The surface covered here is a patch of nicotinamide-nucleotide amidase from Pseudomonadota. It combines helix residues A66, M68, L69, D92, G93, L95, C96 and G97, strand residues R27, A129 and R130, and loops around G70 to P72, S98 to D101 and S131 to T135. Much of it is small residues and exposed backbone, with charge at D92, D101, R27 and R99. All structures and outcomes below are computed, not measured: they rest on a model's own judgement of each interface, and real binding is untested.

Target sequence: MPVTTDDGTLLALARDLVAALRARGWRLATAESCTGGGVAHAITSIAGSSDVFDRGFVTYSNEAKAEMLGVPADTIERDGAVSEAVAIAMADGALCGSRADVAVAITGVAGPGGGTEAKPVGMVCFAWARSGGTTEVRTHRLPGDRAAVRAASVRIAMVGLLAMARSGGIGGN

The binder is a minibinder of 81 residues.

Starting design: SNLTLSQQMAALFDKRVAAGSSMMYVIRELGNAMKDSESPEVIAIKKEAHKLMPSGLSEEELKAKLQELIRKVAEADAKNQ

Two binder helices carry the modelled interface. On helix 2, Y25 and E29 reach the backbone of target G133 and G132, R28 forms a salt bridge with target D92, and N32 hydrogen-bonds to target A100 and S131. K35 pairs with target D101, while D36 and E38, just beyond the helix, pair with target R27 and R99. On helix 3, K46 and H50 hydrogen-bond to target backbone and M53 fills a shallow surface around target G70 and C96, with P54 beside it. The starting design is the first current lead.

## Candidate 1: K to R at position 46, H to I at position 50

These two helix 3 mutations together bring a large predicted loss, and the starting design remains the current lead. In the lead, K46 hydrogen-bonds to the backbone of target C96 and S98. H50 does the same with target L69 and G93, and also lies against L69, C96 and G97. With both changed, the model finds no dependable placement for the binder. Isoleucine cannot replace histidine's side-chain hydrogen bonds, which may contribute, but this pair cannot show which mutation matters more.

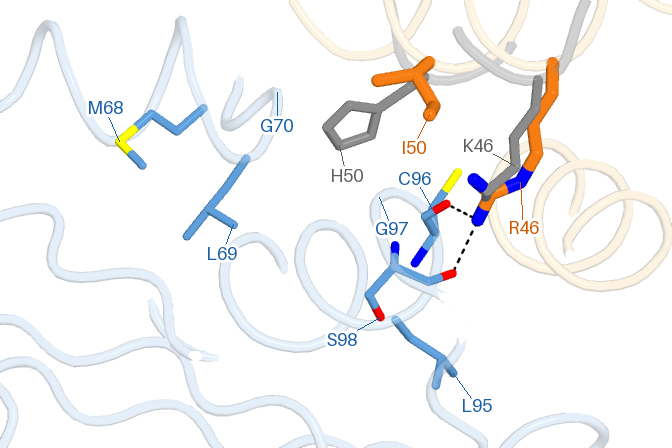
Close-up of H50I and K46R near target L69, C96, G97 and S98, with the old side chains gray, the new ones orange and the target's residues blue. Only one of the repeated predictions is pictured each time, with dashes for its possible hydrogen bonds; the text goes by what most predictions agree on, which may be fewer bonds.

## Candidate 2: K to V at position 46, M to Y at position 53

The modelled interface deteriorates plainly with this pair, so the current lead stands. K46 gives up its hydrogen bonds to the backbone of target C96 and S98, and V46 finds no lasting partner on the target. M53 had covered target G70, D92, G93 and C96. Y53 instead sits against target L95, C96 and S131 and hydrogen-bonds to the backbone of L95, in a shifted binding pose. The new tyrosine contacts apparently do not make up for what is lost, though the shares of the two mutations remain unresolved.

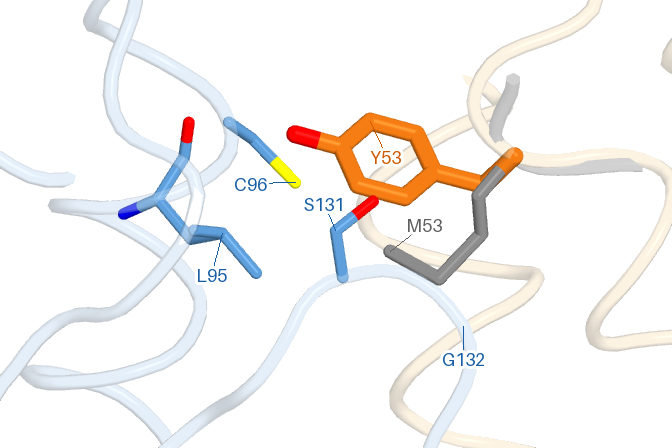
Close-up of M53Y near target L95, C96, S131 and G132, with the old binder laid onto the new pose.

## Candidate 3: M to V at position 53

This single mutation produces a large predicted loss, and the lead is unchanged. M53 is a long, flexible, nonpolar side chain resting on target G70, D92, G93 and C96. Valine is also nonpolar but shorter, and the model no longer places the complex with confidence. A likely reason is that valine fills less of the space methionine occupies.

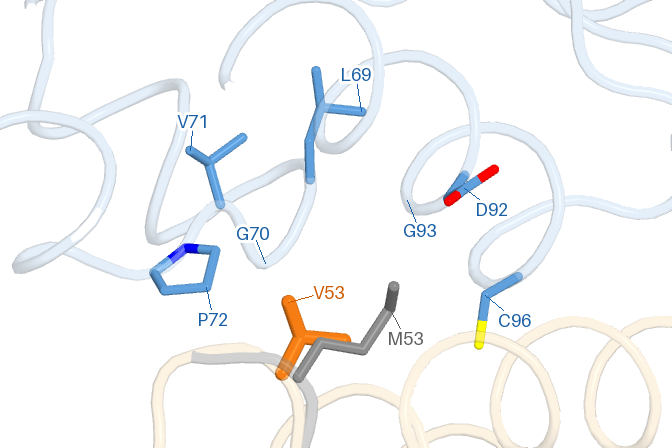
Close-up of M53V near target G70, D92, G93 and C96, with the variant laid onto the earlier design's pose.

## Candidate 4: E to L at position 29

Leucine at this helix 2 position costs the design heavily in the prediction; the current lead is retained. E29 hydrogen-bonds through its side chain to the backbone of target G132. Leucine is of broadly similar size but has no polar group with which to keep that bond, which may be why the modelled binding arrangement becomes unreliable.

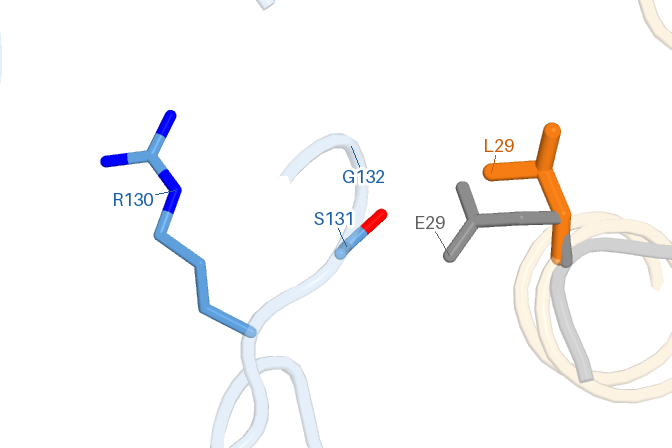
Close-up of E29L near target R130, S131 and G132, with the variant laid onto the earlier design's pose.

## Candidate 5: G to L at position 31

A large predicted loss follows, and the lead stays in place. G31, on helix 2, has only marginal contact with target C96, so little direct interaction is at stake. Leucine adds a sizeable side chain where there was none, and the model loses confidence in the complex. Crowding against the target is a plausible explanation.

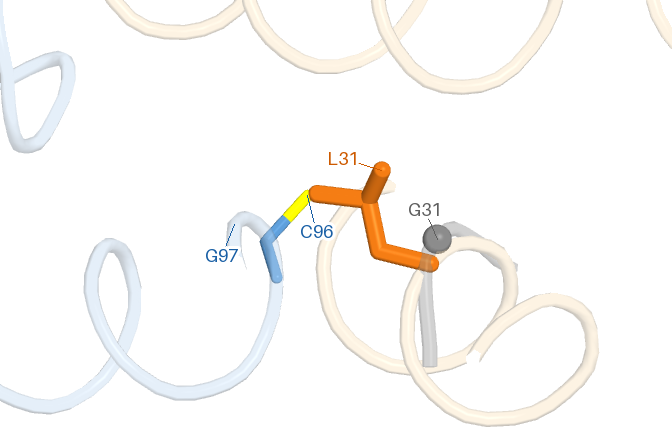
Close-up of G31L near target C96 and G97, with the variant laid onto the earlier design's pose.

## Candidate 6: Y to F at position 25, K to Y at position 46

With these mutations combined, the modelled interface deteriorates sharply, and the current lead is kept. Y25 lies against target G133 and hydrogen-bonds to its backbone; K46 hydrogen-bonds to the backbone of target C96 and S98. Phenylalanine keeps the aromatic ring but lacks the hydroxyl, so it cannot preserve the side-chain hydrogen bond. That may add to the loss, but the replacement of K46 is an equally open possibility, and no trustworthy pose is available to separate them.

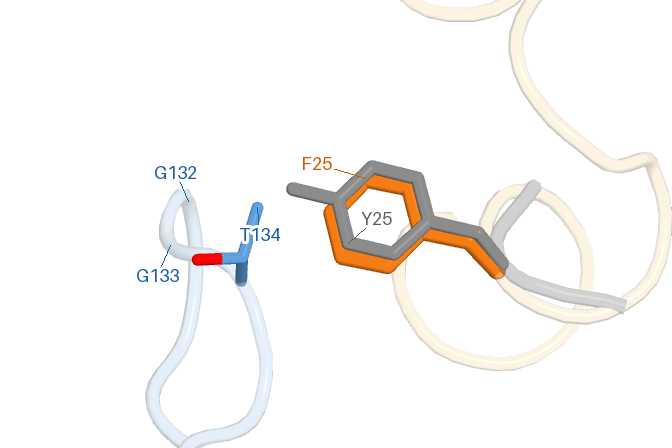
Close-up of Y25F near target G132, G133 and T134, with the variant laid onto the earlier design's pose.

## Candidate 7: H to I at position 50

Tested alone, this mutation gives a large predicted loss and leaves the lead as it was. H50 combines hydrogen bonds to the backbone of target L69 and G93 with contact against L69, C96 and G97. Isoleucine can offer nonpolar contact only, and the likely cost is the missing polar interaction. The result also clarifies the first candidate: changing H50 is enough for a large loss by itself, while the effect of K46R stays unknown.

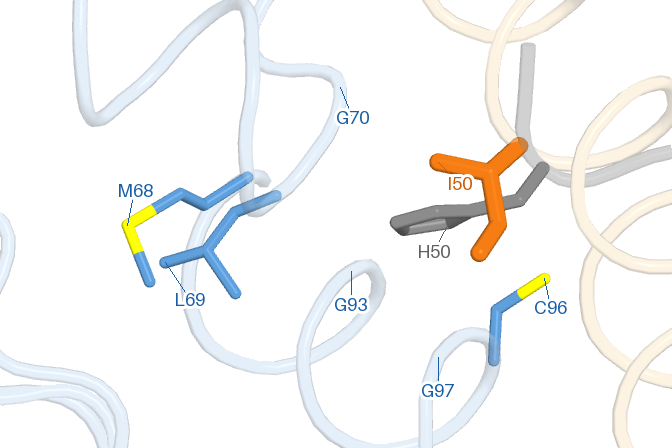
Close-up of H50I near target L69, G93, C96 and G97.

## Candidate 8: R to N at position 28, M to L at position 53

This pair sends the prediction far below the current lead, which is kept. R28 is the busiest residue on helix 2: it forms a salt bridge with target D92, lies against D92 and L95, and hydrogen-bonds to T135 and to the backbone of R130 and G133. Asparagine is shorter and uncharged, so it cannot form the salt bridge. Leucine at 53 stays nonpolar but differs in shape from methionine. The loss belongs to the pair, and its division is unclear.

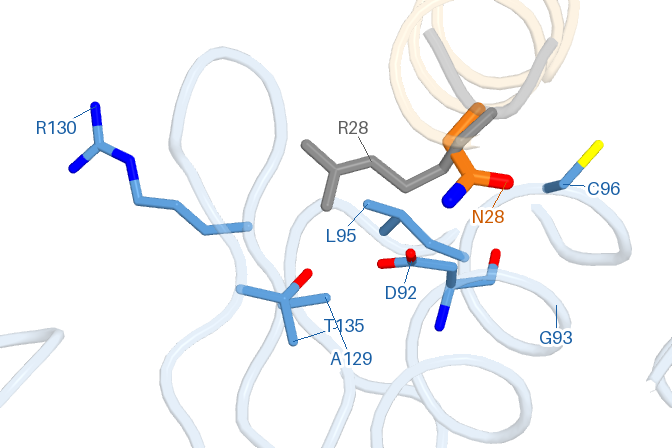
Close-up of R28N near target D92, L95, R130 and T135, with the variant laid onto the earlier design's pose.

## Candidate 9: R to Q at position 28

Here too the predicted loss is large, and the lead does not change. Glutamine is longer than asparagine and still polar, so some hydrogen bonding to the target is conceivable. It has no charge, however, and cannot reproduce the salt bridge between R28 and target D92. That missing charge is a reasonable explanation for the model's failure to hold a clear pose.

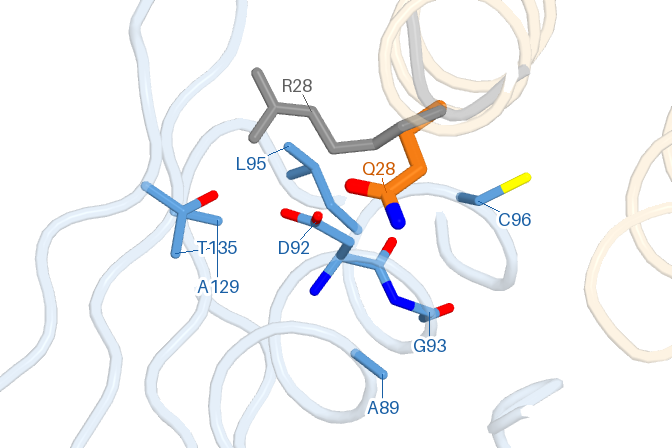
Close-up of R28Q near target D92, L95 and T135, with the variant laid onto the earlier design's pose.

## Candidate 10: R to T at position 28

Threonine brings another large predicted loss, and the current lead survives. It is small and uncharged, with a single hydroxyl in place of arginine's long, charged side chain. It probably cannot span the same set of partners, from target D92 and L95 to R130, G133 and T135, and the modelled complex is no longer well defined.

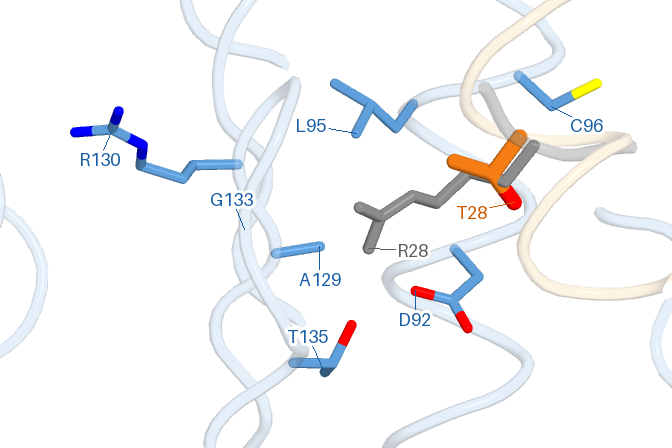
Close-up of R28T near target D92, L95, R130, G133 and T135, with the variant laid onto the earlier design's pose.

## Candidate 11: P to L at position 54

The modelled interface deteriorates greatly, so the lead is not replaced. P54 sits in the loop after helix 3, against target G70. Leucine is also nonpolar and could in principle touch the same residue, so the listed contacts do not explain the size of the loss. Proline's rigidity may matter here, but that remains a guess.

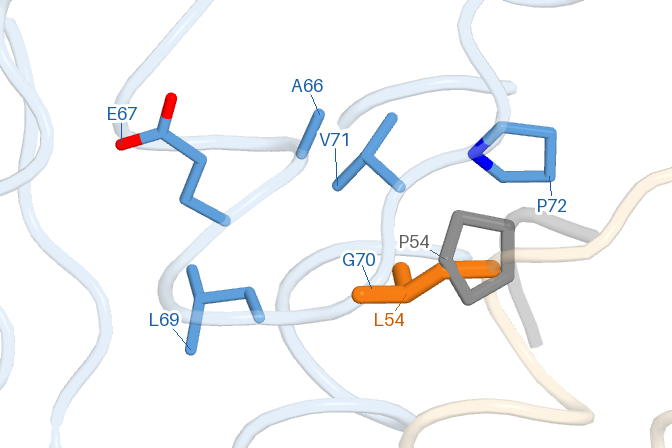
Close-up of P54L near target L69, G70, V71 and P72, with the variant laid onto the earlier design's pose.

## Candidate 12: E to R at position 29

Arginine at this position gives a large predicted loss, and the lead holds. E29's side chain hydrogen-bonds to the backbone of target G132. Arginine is polar and can hydrogen-bond, but it is larger and reverses the charge. Since uncharged leucine also fails here, the site may favor a negative side chain, although no reliable pose shows what R29 would do.

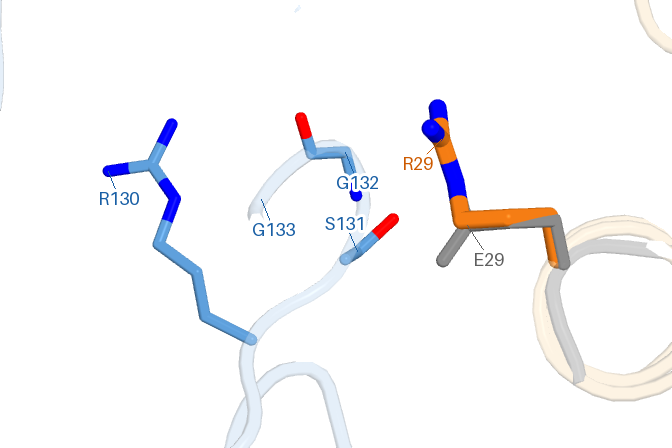
Close-up of E29R near target R130, S131, G132 and G133, with the variant laid onto the earlier design's pose.

## Candidate 13: K to E at position 15, A to V at position 64

Together these mutations yield a plain predicted gain, and the design carrying both becomes the current lead. Position 15 is on helix 1 and position 64 on helix 4, and neither has a lasting contact with the target before or after the change. The interface contacts therefore do not explain the improvement. An effect within the binder itself is possible, and the two contributions cannot be told apart.

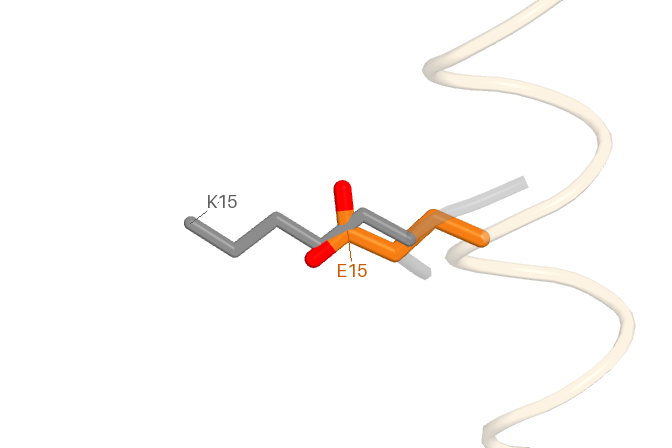
Close-up of K15E, where no target residue is close enough to be drawn.

## Candidate 14: R to L at position 16

Added to E15 and V64, this mutation brings a further plain predicted gain, and the combined design takes over as the current lead. R16 is on helix 1 and, like L16 after it, has no steady contact with the target. The change removes a positive charge and adds a nonpolar side chain, but the contacts give no reason why that helps.

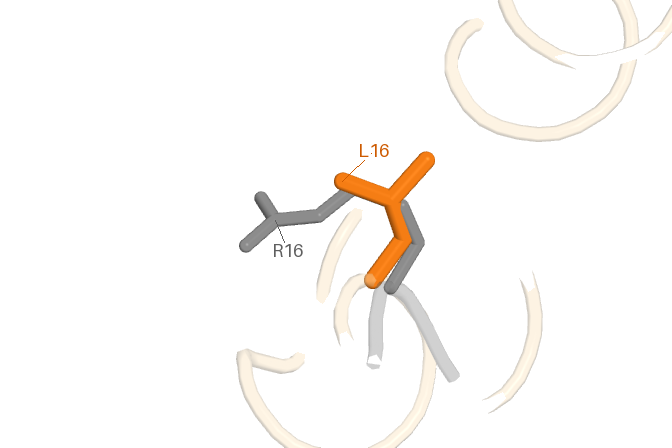
Close-up of R16L, where no target residue is close enough to be drawn.

## Candidate 15: M to R at position 53

Made on the lead with E15, L16 and V64, this mutation causes a large predicted loss and is not carried forward. M53 still covers target G70, D92, G93 and C96 in that lead. Arginine is long enough to reach across the area but brings a positive charge to a place filled by a nonpolar side chain. That mismatch may outweigh any attraction to target D92, and the model reaches no firm placement.

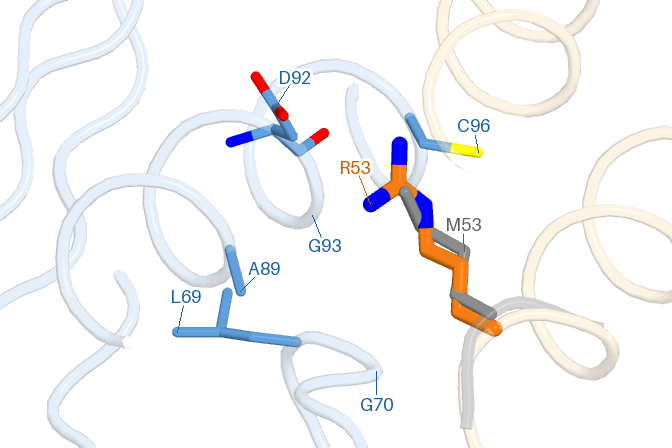
Close-up of M53R near target G70, D92, G93 and C96, with the variant laid onto the earlier design's pose.

## The resulting design

The overall best is the design with K15E, R16L and A64V, a large predicted gain over the start.

Final design: SNLTLSQQMAALFDELVAAGSSMMYVIRELGNAMKDSESPEVIAIKKEAHKLMPSGLSEEELKVKLQELIRKVAEADAKNQ

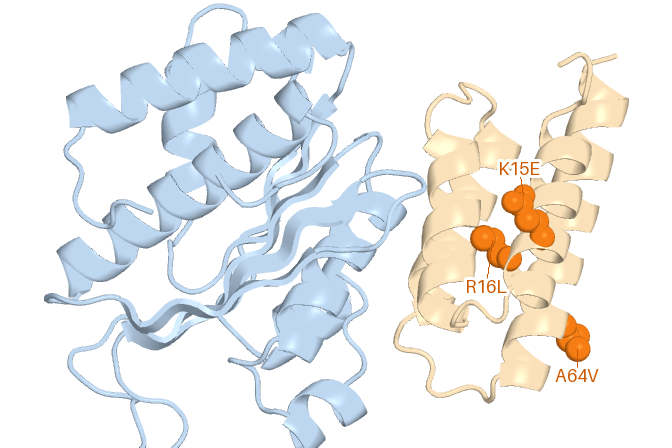
The whole final complex, with the target pale blue, the binder pale orange and the side chains that differ from the start shown as orange spheres.

Its modelled interface is confident and keeps nearly all the original contacts. Y25 now hydrogen-bonds to the backbone of target G132 rather than G133, M24 rests on target P72, and the backbones of K35 and S37 hydrogen-bond to target R99.

## What this target wants from a binder

The predictions favor leaving the helix 2 and helix 3 contact surface largely intact. Position 28 calls for arginine, long and positively charged, to meet target D92 and its neighbors: glutamine and threonine each fail alone, and asparagine fails alongside a second mutation. Position 29 favors glutamate over both leucine and arginine, and position 31 favors glycine over bulky leucine.

On helix 3, position 50 favors histidine, which joins polar and nonpolar contact, over isoleucine. Position 53 favors methionine: valine and arginine fail alone, while tyrosine and leucine were tried only in losing pairs. Position 54 favors proline over leucine, for reasons the contacts leave open. Keeping Y25 and K46 is the cautious choice, since their replacements were never tested alone.

N32, K35, D36 and E38 make fitting polar or charged contacts with the target but were not varied, so their importance is inferred only from the modelled structure. The predicted gains come from positions away from the target, which suggests exploring such sites while avoiding lost charge, lost hydrogen bonds or added bulk where the binder meets the enzyme.